# A minibinder against a DUF1579 domain-containing protein

The target was a DUF1579 domain-containing protein from Sphingomonadales, possibly just one domain of it. Its site spanned strands and loops, mixing charged side chains with small nonpolar patches.

Target sequence: MPLPNMSGVRDFDFLHGKWRVTHHTLKGRLVGATQWEVAEGIDIVRPAFRGWGNSGRFMRLIDGEPYEGMPIRLYNPRDARWRIYWLDTLDQRMEPPLVGGFKDGKGLFYGEDQLRGKAIKTRFTWSKITSNTARWDQSFSDDSGKNWELNSVMDFRRDNSLPDNPVFPLPA

Starting binder, 71 residues: MTERERLERRRDELRNNLRVAHIQLEDVKNGPPKGDPQFASGPLGLAKMARIRRDIVSLKRQLAEVEAALA

The two are predicted to dock like this:
């Protein structure tokens, strides 16, 4: 029986800790939107699963209302790939994850979803990774990956002065 | 670029933004896909609909001004 491949298990270590996030969002998805919005948020990312994963608490206001997103990222040594889940407290279901990994300091993850009753492909990228920065972005495709529409960008800036368990209103 | 060409581009942009805003409003009302925070129900969904409705009013006013200038 071959040993598990643990070569990628530390690939998300850069993301552990406390972050200020500038979040750019396209105002409409796969409809030819050209306007973007920007908001500030906070993300607290902790190791979990005995070091084989992590969880995030991304917090921002959306149209003046508190929002919290909870990504869970898990490493699978059987295929040496990461799976990124988004848990939805209102839907009470775990959607299929985006699957991928890192190469040359950049992350690339793919998933499947539906929008307005039609199948779409989803893509996350991680880039611009340093000890104190990172960028995440999301793109959708409705043509099986031929064309991609960027619709969300998060620019992370580490801030170790943030509280471990922030609450709304978020610290300035 | 001529003034008319600039106004025509702005008209087209405003028309597209208005069309998109109506699609966004219907997306929030109908709730698809479930679990997407852009379509969240409750206070978040209500706030988003209110903002989108204000955007539609503003876009309609701006479009009328540009269309009058092109007439």
């Amino acid at each position: 029986m071959p040993l598990p491949n643990m070569s990628g298990v530390r690939d998300f270590d850069f993301l552990h800790g406390k972050w200020r996030v500038t979040h750019h969002t396209l105002k409409g998805r796969l409809v030819g939107a050209t306007q973007w919005e920007v908001a500030e948020g906070i993300d607290i990312v902790r190791p979990a699963f005995r070091g084989w994963g992590n969880s995030g608490r991304f917090m921002r206001l959306i149209d003046g209302e508190p929002y919290e997103g909870m990504p869970i990222r898990l490493y699978n040594p059987r295929d040496a790939r990461w799976r990124i889940y988004w848990l939805d407290t209102l839907d009470q279901r775990m959607e299929p994850p985006l699957v991928g990994g890192f190469k040359d300091g950049k992350g690339l993850f793919y998933g499947e979803d539906q929008l307005r009753g039609k199948a779409i492909k989803t893509r996350f990228t991680w880039s611009k990774i340093t000890s104190n920065t990172a960028r995440w972005d999301q793109s959708f495709s409705d043509d099986s990956g031929k064309n991609w529409e960027l619709n969300s960008v998060m620019d992370f800036r580490r801030d170790n002065s943030l509280p471990d368990n922030p609450v709304f209103p978020l610290p300035a | 670029m001529t003034e008319r060409e600039r106004l025509e581009r702005r008209r087209d942009e405003l028309r597209n933004n208005l069309r998109v805003a109506h699609i966004q409003l219907e997306d929030v009302k109908n709730g698809p896909p479930k679990g997407d925070p852009q379509f969240a129900s409750g206070p978040l969904g209500l706030a988003k609909m209110a903002r989108i409705r204000r955007d539609i009013v503003s876009l309609k006013r701006q479009l009328a001004e540009v269309e009058a200038a092109l007439a």

The binder's first helix lay along the target's loop from Lys27 to Gln35, its connecting loop reached the target's Arg29 and Tyr67, and its second helix faced the target's Ile62, Asp63 and Glu65. All structures and changes in binding were computed, not measured. Each variant was built on, and compared with, the best design so far, called the template.

## Lys48→Arg

The predicted outcome of Lys48→Arg was a complex of about unchanged stability. On the second helix, arginine kept lysine's salt bridge to target Asp63, added one to Glu37 and touched Ile62. The extra contacts brought no clear benefit, and the starting design remained the template.

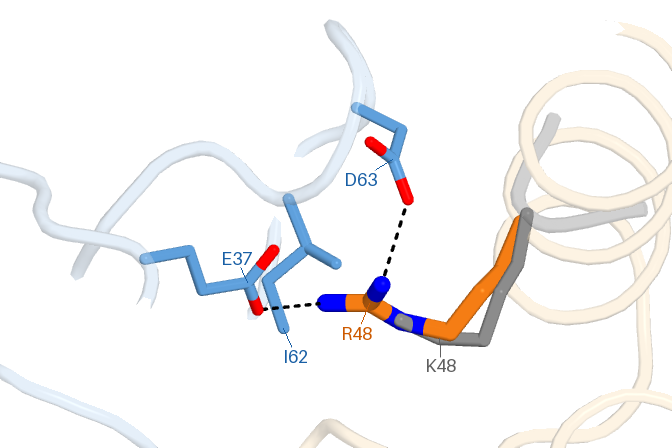
Lys48→Arg beside target Glu37, Ile62 and Asp63, with the old side chain gray, the new one orange and target residues blue. These views use one predicted model apiece and draw its polar contacts as dashes; some don't hold up in repeat predictions, and the text doesn't count them.

## Leu44→Ile + Lys48→Met

The Leu44→Ile + Lys48→Met change helped predicted binding and became the template. On the second helix, isoleucine kept leucine's contacts with target Ile62 and Glu65 and added Tyr67 and Leu90. Methionine traded the salt bridge to target Asp63 for packing against Ile62. Better coverage of this nonpolar patch may explain the gain, though neither swap was tested alone.

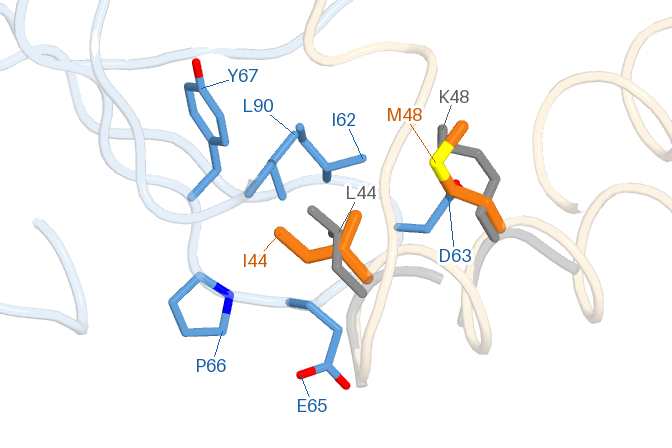
Leu44→Ile + Lys48→Met with target Ile62, Asp63, Glu65, Tyr67 and Leu90.

## Ile44→Lys

Ile44→Lys amounted to a neutral swap for modelled binding, and isoleucine stayed. Lysine left target Ile62 and Tyr67 but reached Thr89 and hydrogen-bonded to the Pro66 backbone. The binder shifted, and its gains and losses apparently balanced.

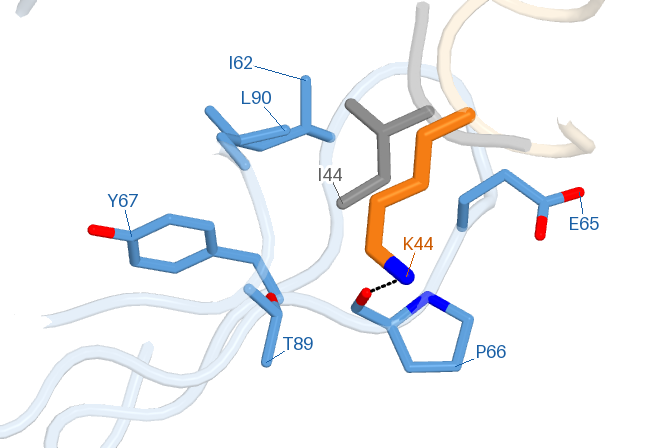
Ile44→Lys among target Ile62, Pro66, Tyr67, Thr89 and Leu90.

## Ser41→Pro + Ile44→Ser

If Ser41→Pro + Ile44→Ser were made, binding would be expected to suffer, so the pair was dropped. Loop position 41 only grazed the target before and after. Serine at 44 hydrogen-bonded to the target's Pro66 backbone but gave up Glu65, Tyr67 and Leu90. Either the lost packing or a stiffer loop could have been responsible.

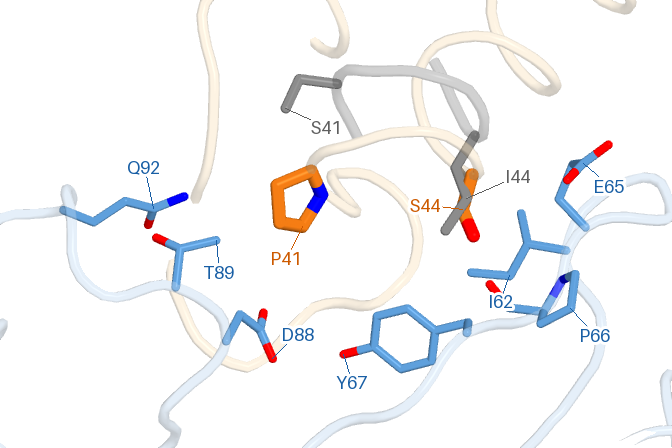
Ser41→Pro + Ile44→Ser near target Ile62, Pro66, Tyr67 and Asp88.

## Phe39→Leu + Ala47→Pro

The computed outcome of Phe39→Leu + Ala47→Pro was a less stable complex, and the template stood. In the binder's loop, Phe39 had rested against target Arg29 and Leu115, whereas leucine found no lasting partner. Proline touched target Glu65 but may have strained the second helix. The two effects could not be separated.

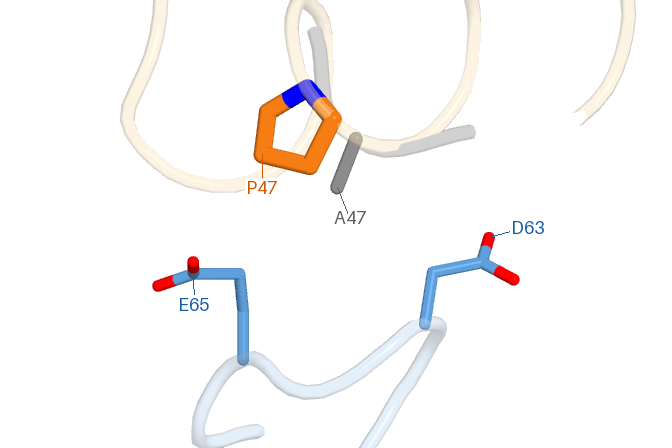
Ala47→Pro opposite target Asp63 and Glu65.

## Lys34→Gln

The Lys34→Gln change helped modelled binding and was carried forward. This loop lysine had contacted target Glu95 and Asp113, but also sat against the positive Arg93. Glutamine only brushed Arg93 and Gln114, plausibly relieving repulsion. The binder shifted, its Asp36 exchanging a salt bridge with target Arg29 for a backbone hydrogen bond with Asp91.

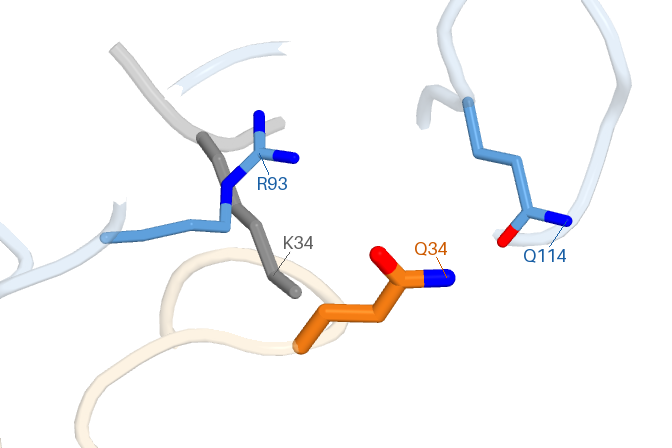
Lys34→Gln near target Arg93 and Gln114, with the old binder laid onto the new pose.

## Met48→Arg + Asp55→Arg

Met48→Arg + Asp55→Arg was a large downgrade to predicted binding and was discarded. In a shifted pose, Arg48 replaced packing against target Ile62 with salt bridges to Glu37 and Asp63, but approached the positive Arg60. Further along the helix, Arg55 hydrogen-bonded to target Gln35 yet turned a salt bridge with Lys27 into a meeting of like charges. Since arginine had earlier been tolerated at 48, the reversal at 55 was the likelier cause.

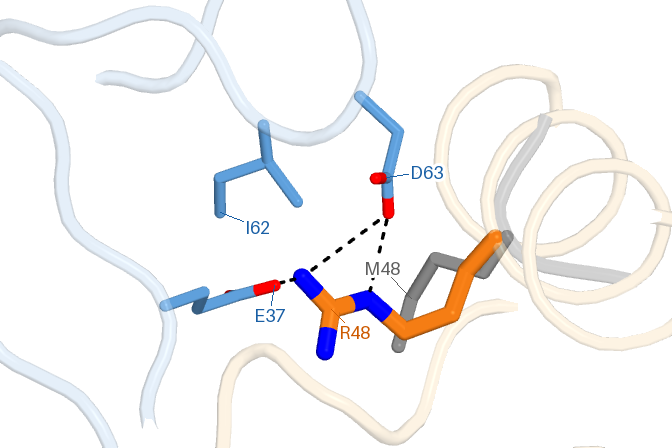
Met48→Arg with target Glu37, Ile62 and Asp63.

## Ala47→Leu

If Ala47→Leu were made, predicted binding would be severely compromised, so alanine was retained. Leucine contacted target Glu65 instead of Asp63, while binder Pro43 lost target Glu65 and binder Ile44 lost target Tyr67. The added bulk probably disturbed how the second helix sat.

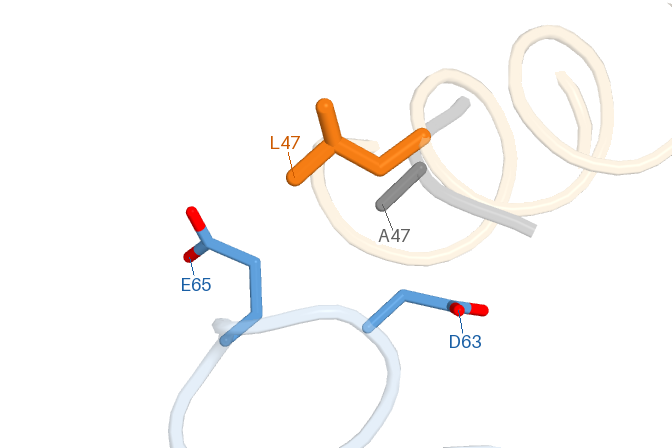
Ala47→Leu beside target Asp63 and Glu65.

## Pro33→Asn

The outcome of Pro33→Asn was essentially unchanged computed binding, and the template stayed. Both loop residues merely skimmed target Arg93 and Gln114. Nearby binder residues lost contacts with target Asp91 and Gln92 at no evident cost.

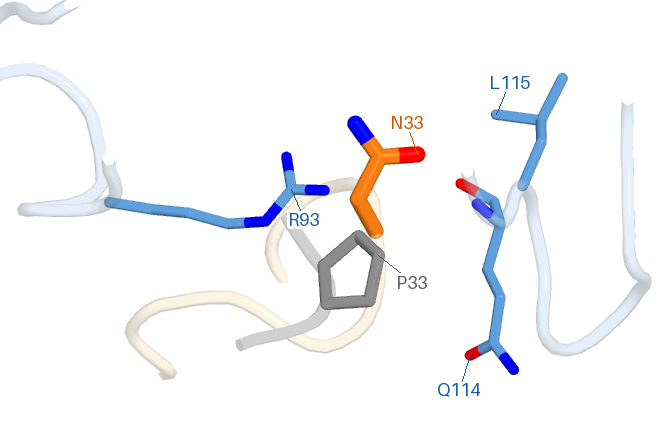
Pro33→Asn near target Arg93, Gln114 and Leu115.

## Pro33→Tyr

The Pro33→Tyr change helped predicted binding and entered the template. Where proline had hardly reached the target, tyrosine lay against its Arg93, Leu115 and Phe140 and hydrogen-bonded to Arg29. Binder Pro32 also gained a backbone hydrogen bond with target Arg116. A broad ring with a polar tip seemed well suited to this nonpolar patch edged with arginines.

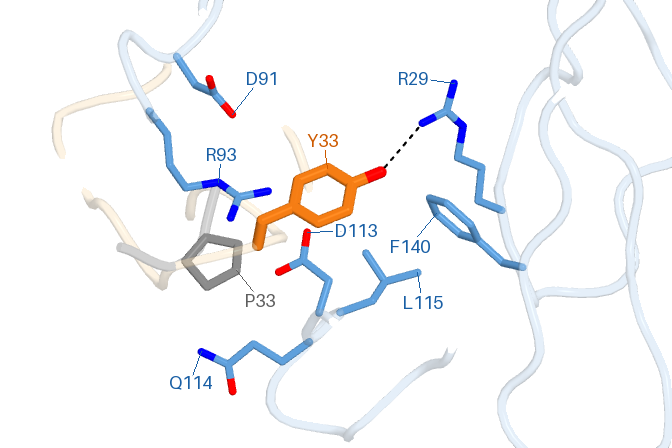
Pro33→Tyr among target Arg29, Arg93, Leu115 and Phe140.

## Arg19→Lys + Ala47→Ser

Arg19→Lys + Ala47→Ser counted as a downgrade to modelled binding and was not kept. On the first helix, lysine lost arginine's hydrogen bond to the target's Val31 backbone. Serine gained one to target Glu65, which alanine had only grazed. Either swap could have caused the decline.

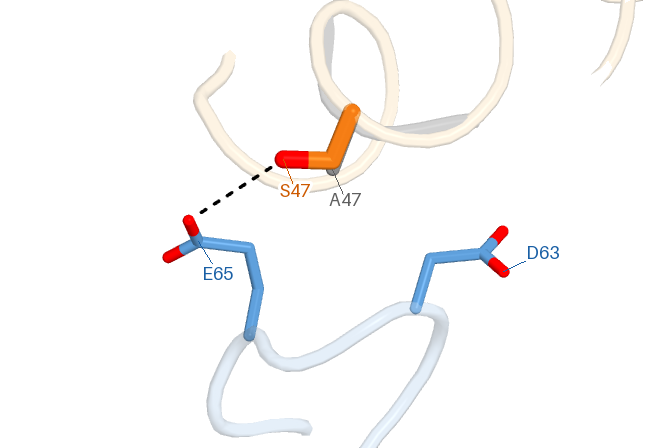
Ala47→Ser facing target Asp63 and Glu65.

## Val20→Trp

With Val20→Trp, binding was expected to be badly compromised, and valine stayed. Tryptophan kept valine's contacts with target Val31 and Ala33 and added Gly32, but binder Gln24 lost target Lys27 and Gly28. The large ring may have propped the first helix away from this loop.

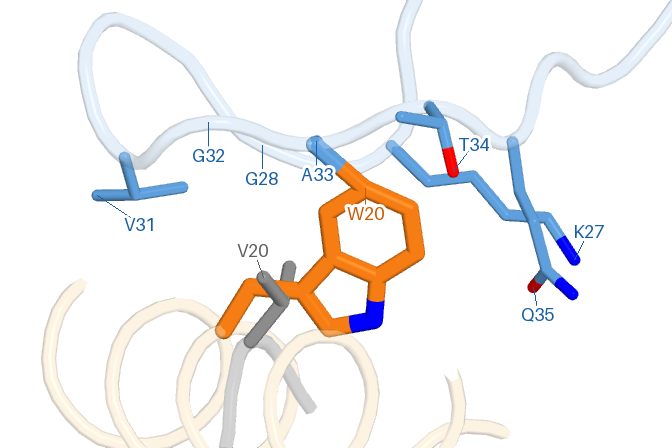
Val20→Trp with target Lys27, Gly28, Val31, Gly32 and Ala33.

## Ala47→Gly

The predicted outcome of Ala47→Gly was a destabilized complex, so it was set aside. Neither residue made much contact, and although binder Gln34 lost target Arg93, the contacts offered no clear explanation. Glycine's flexibility may have weakened the helix.

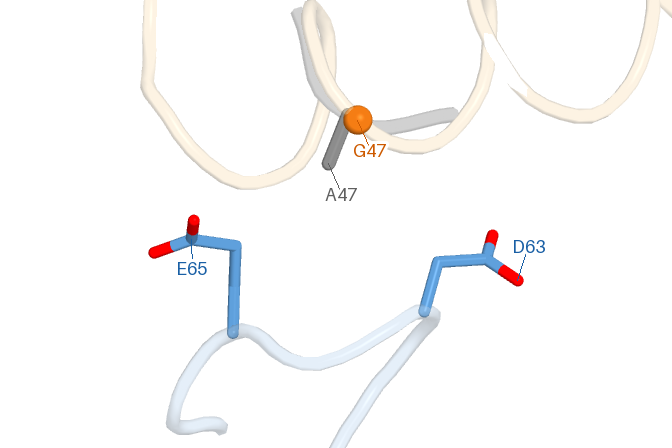
Ala47→Gly near target Asp63 and Glu65.

## Tyr33→Leu

The Tyr33→Leu change hurt computed binding, and tyrosine was kept. Leucine lost the hydrogen bond to target Arg29 and the contact with Phe140, and only brushed Arg93 and Leu115. Nonpolar character alone seemed insufficient without tyrosine's reach or hydroxyl.

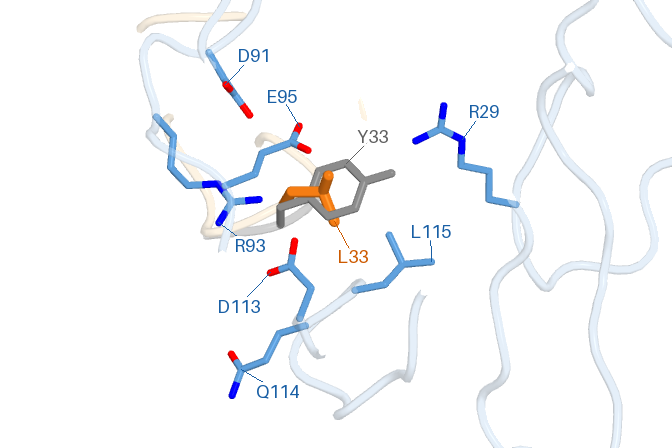
Tyr33→Leu among target Arg29, Arg93 and Leu115.

## Asp27→Arg

Asp27→Arg was a steep downgrade to predicted binding and was rejected. On the first helix, aspartate had formed a salt bridge with target Arg116. Repulsion between two arginines was a plausible cause, but the variant could not be placed reliably, leaving its contacts unknown.

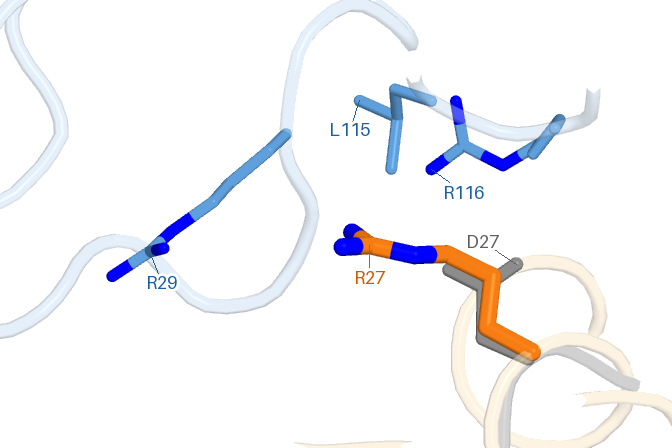
Asp27→Arg near target Arg29, Leu115 and Arg116, with the variant laid onto the earlier design's pose.

## Val20→Phe

If Val20→Phe were made, modelled binding would be compromised, so the template held. Like tryptophan, phenylalanine added target Gly32 to valine's contacts at its neighbors' expense. Binder Asn16 and Arg19 lost their hydrogen bonds to the target backbone, and binder Asn17 lost target Gln35, again suggesting crowding.

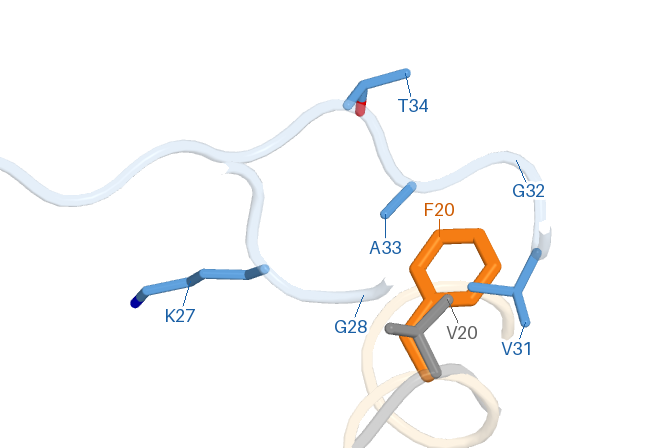
Val20→Phe against target Val31, Gly32 and Ala33.

## Ile44→Arg

The computed outcome of Ile44→Arg was a much less stable complex, and isoleucine remained. Arginine kept target Leu90 and hydrogen-bonded to the Pro66 backbone but left Ile62 and Tyr67, while binder Met48 also lost target Ile62. Lysine had made a similar trade harmlessly on an earlier template, so lost packing explained the result only in part.

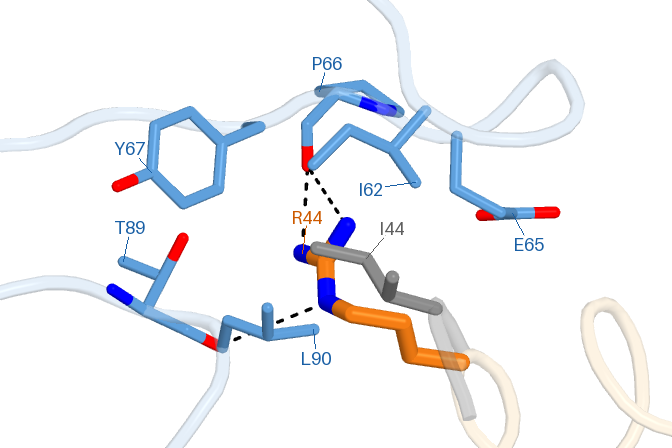
Ile44→Arg with target Ile62, Pro66, Tyr67 and Leu90.

## Val20→Ala + Gln34→Phe

Val20→Ala + Gln34→Phe came out as a downgrade to predicted binding and was not adopted. Alanine kept target Ala33 but no longer reached Val31. Phenylalanine gave up glutamine's contact with target Arg93 without finding another, and binder Pro32 lost target Leu115 and Arg116. Neither swap could be singled out.

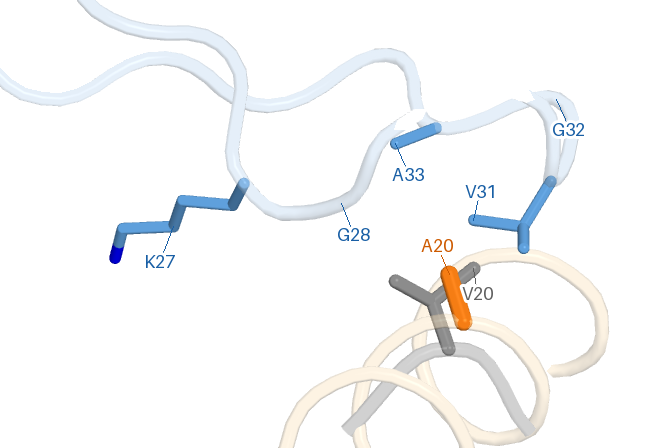
Val20→Ala beside target Val31, Gly32 and Ala33.

## The final design and what the target wanted

The best design carried Pro33→Tyr + Lys34→Gln + Leu44→Ile + Lys48→Met. It was predicted to bind far better than the starting binder, with a confidently modelled interface.

Final sequence: MTERERLERRRDELRNNLRVAHIQLEDVKNGPYQGDPQFASGPIGLAMMARIRRDIVSLKRQLAEVEAALA

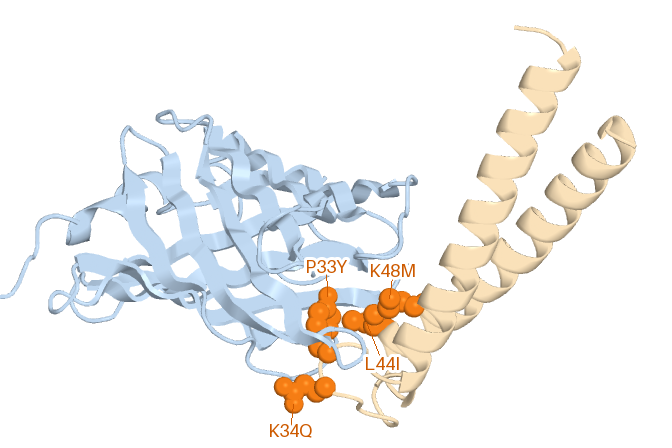
The whole final complex, with the target pale blue, the binder pale orange and side chains that differ from the start as orange spheres.

In the binder's loop, the predictions favored tyrosine at 33, spanning target Arg29, Arg93, Leu115 and Phe140, and neutral glutamine over lysine at 34. On the first helix they favored a medium nonpolar side chain, valine, at 20 against target Val31 and Ala33, with binder Asn16 and Arg19 hydrogen-bonding to the target backbone. On the second they favored nonpolar Ile44 and Met48 as a pair over the target's Ile62, Tyr67 and Leu90 patch, and small, helix-forming alanine at 47. Acidic side chains at binder positions 27 and 55 complemented target Arg116 and Lys27.

The predictions argued against aromatic bulk at binder position 20, leucine at 33, leucine or glycine at 47, and arginine at 27, 44 and probably 55. An added contact often failed to help, especially when neighboring residues lost theirs.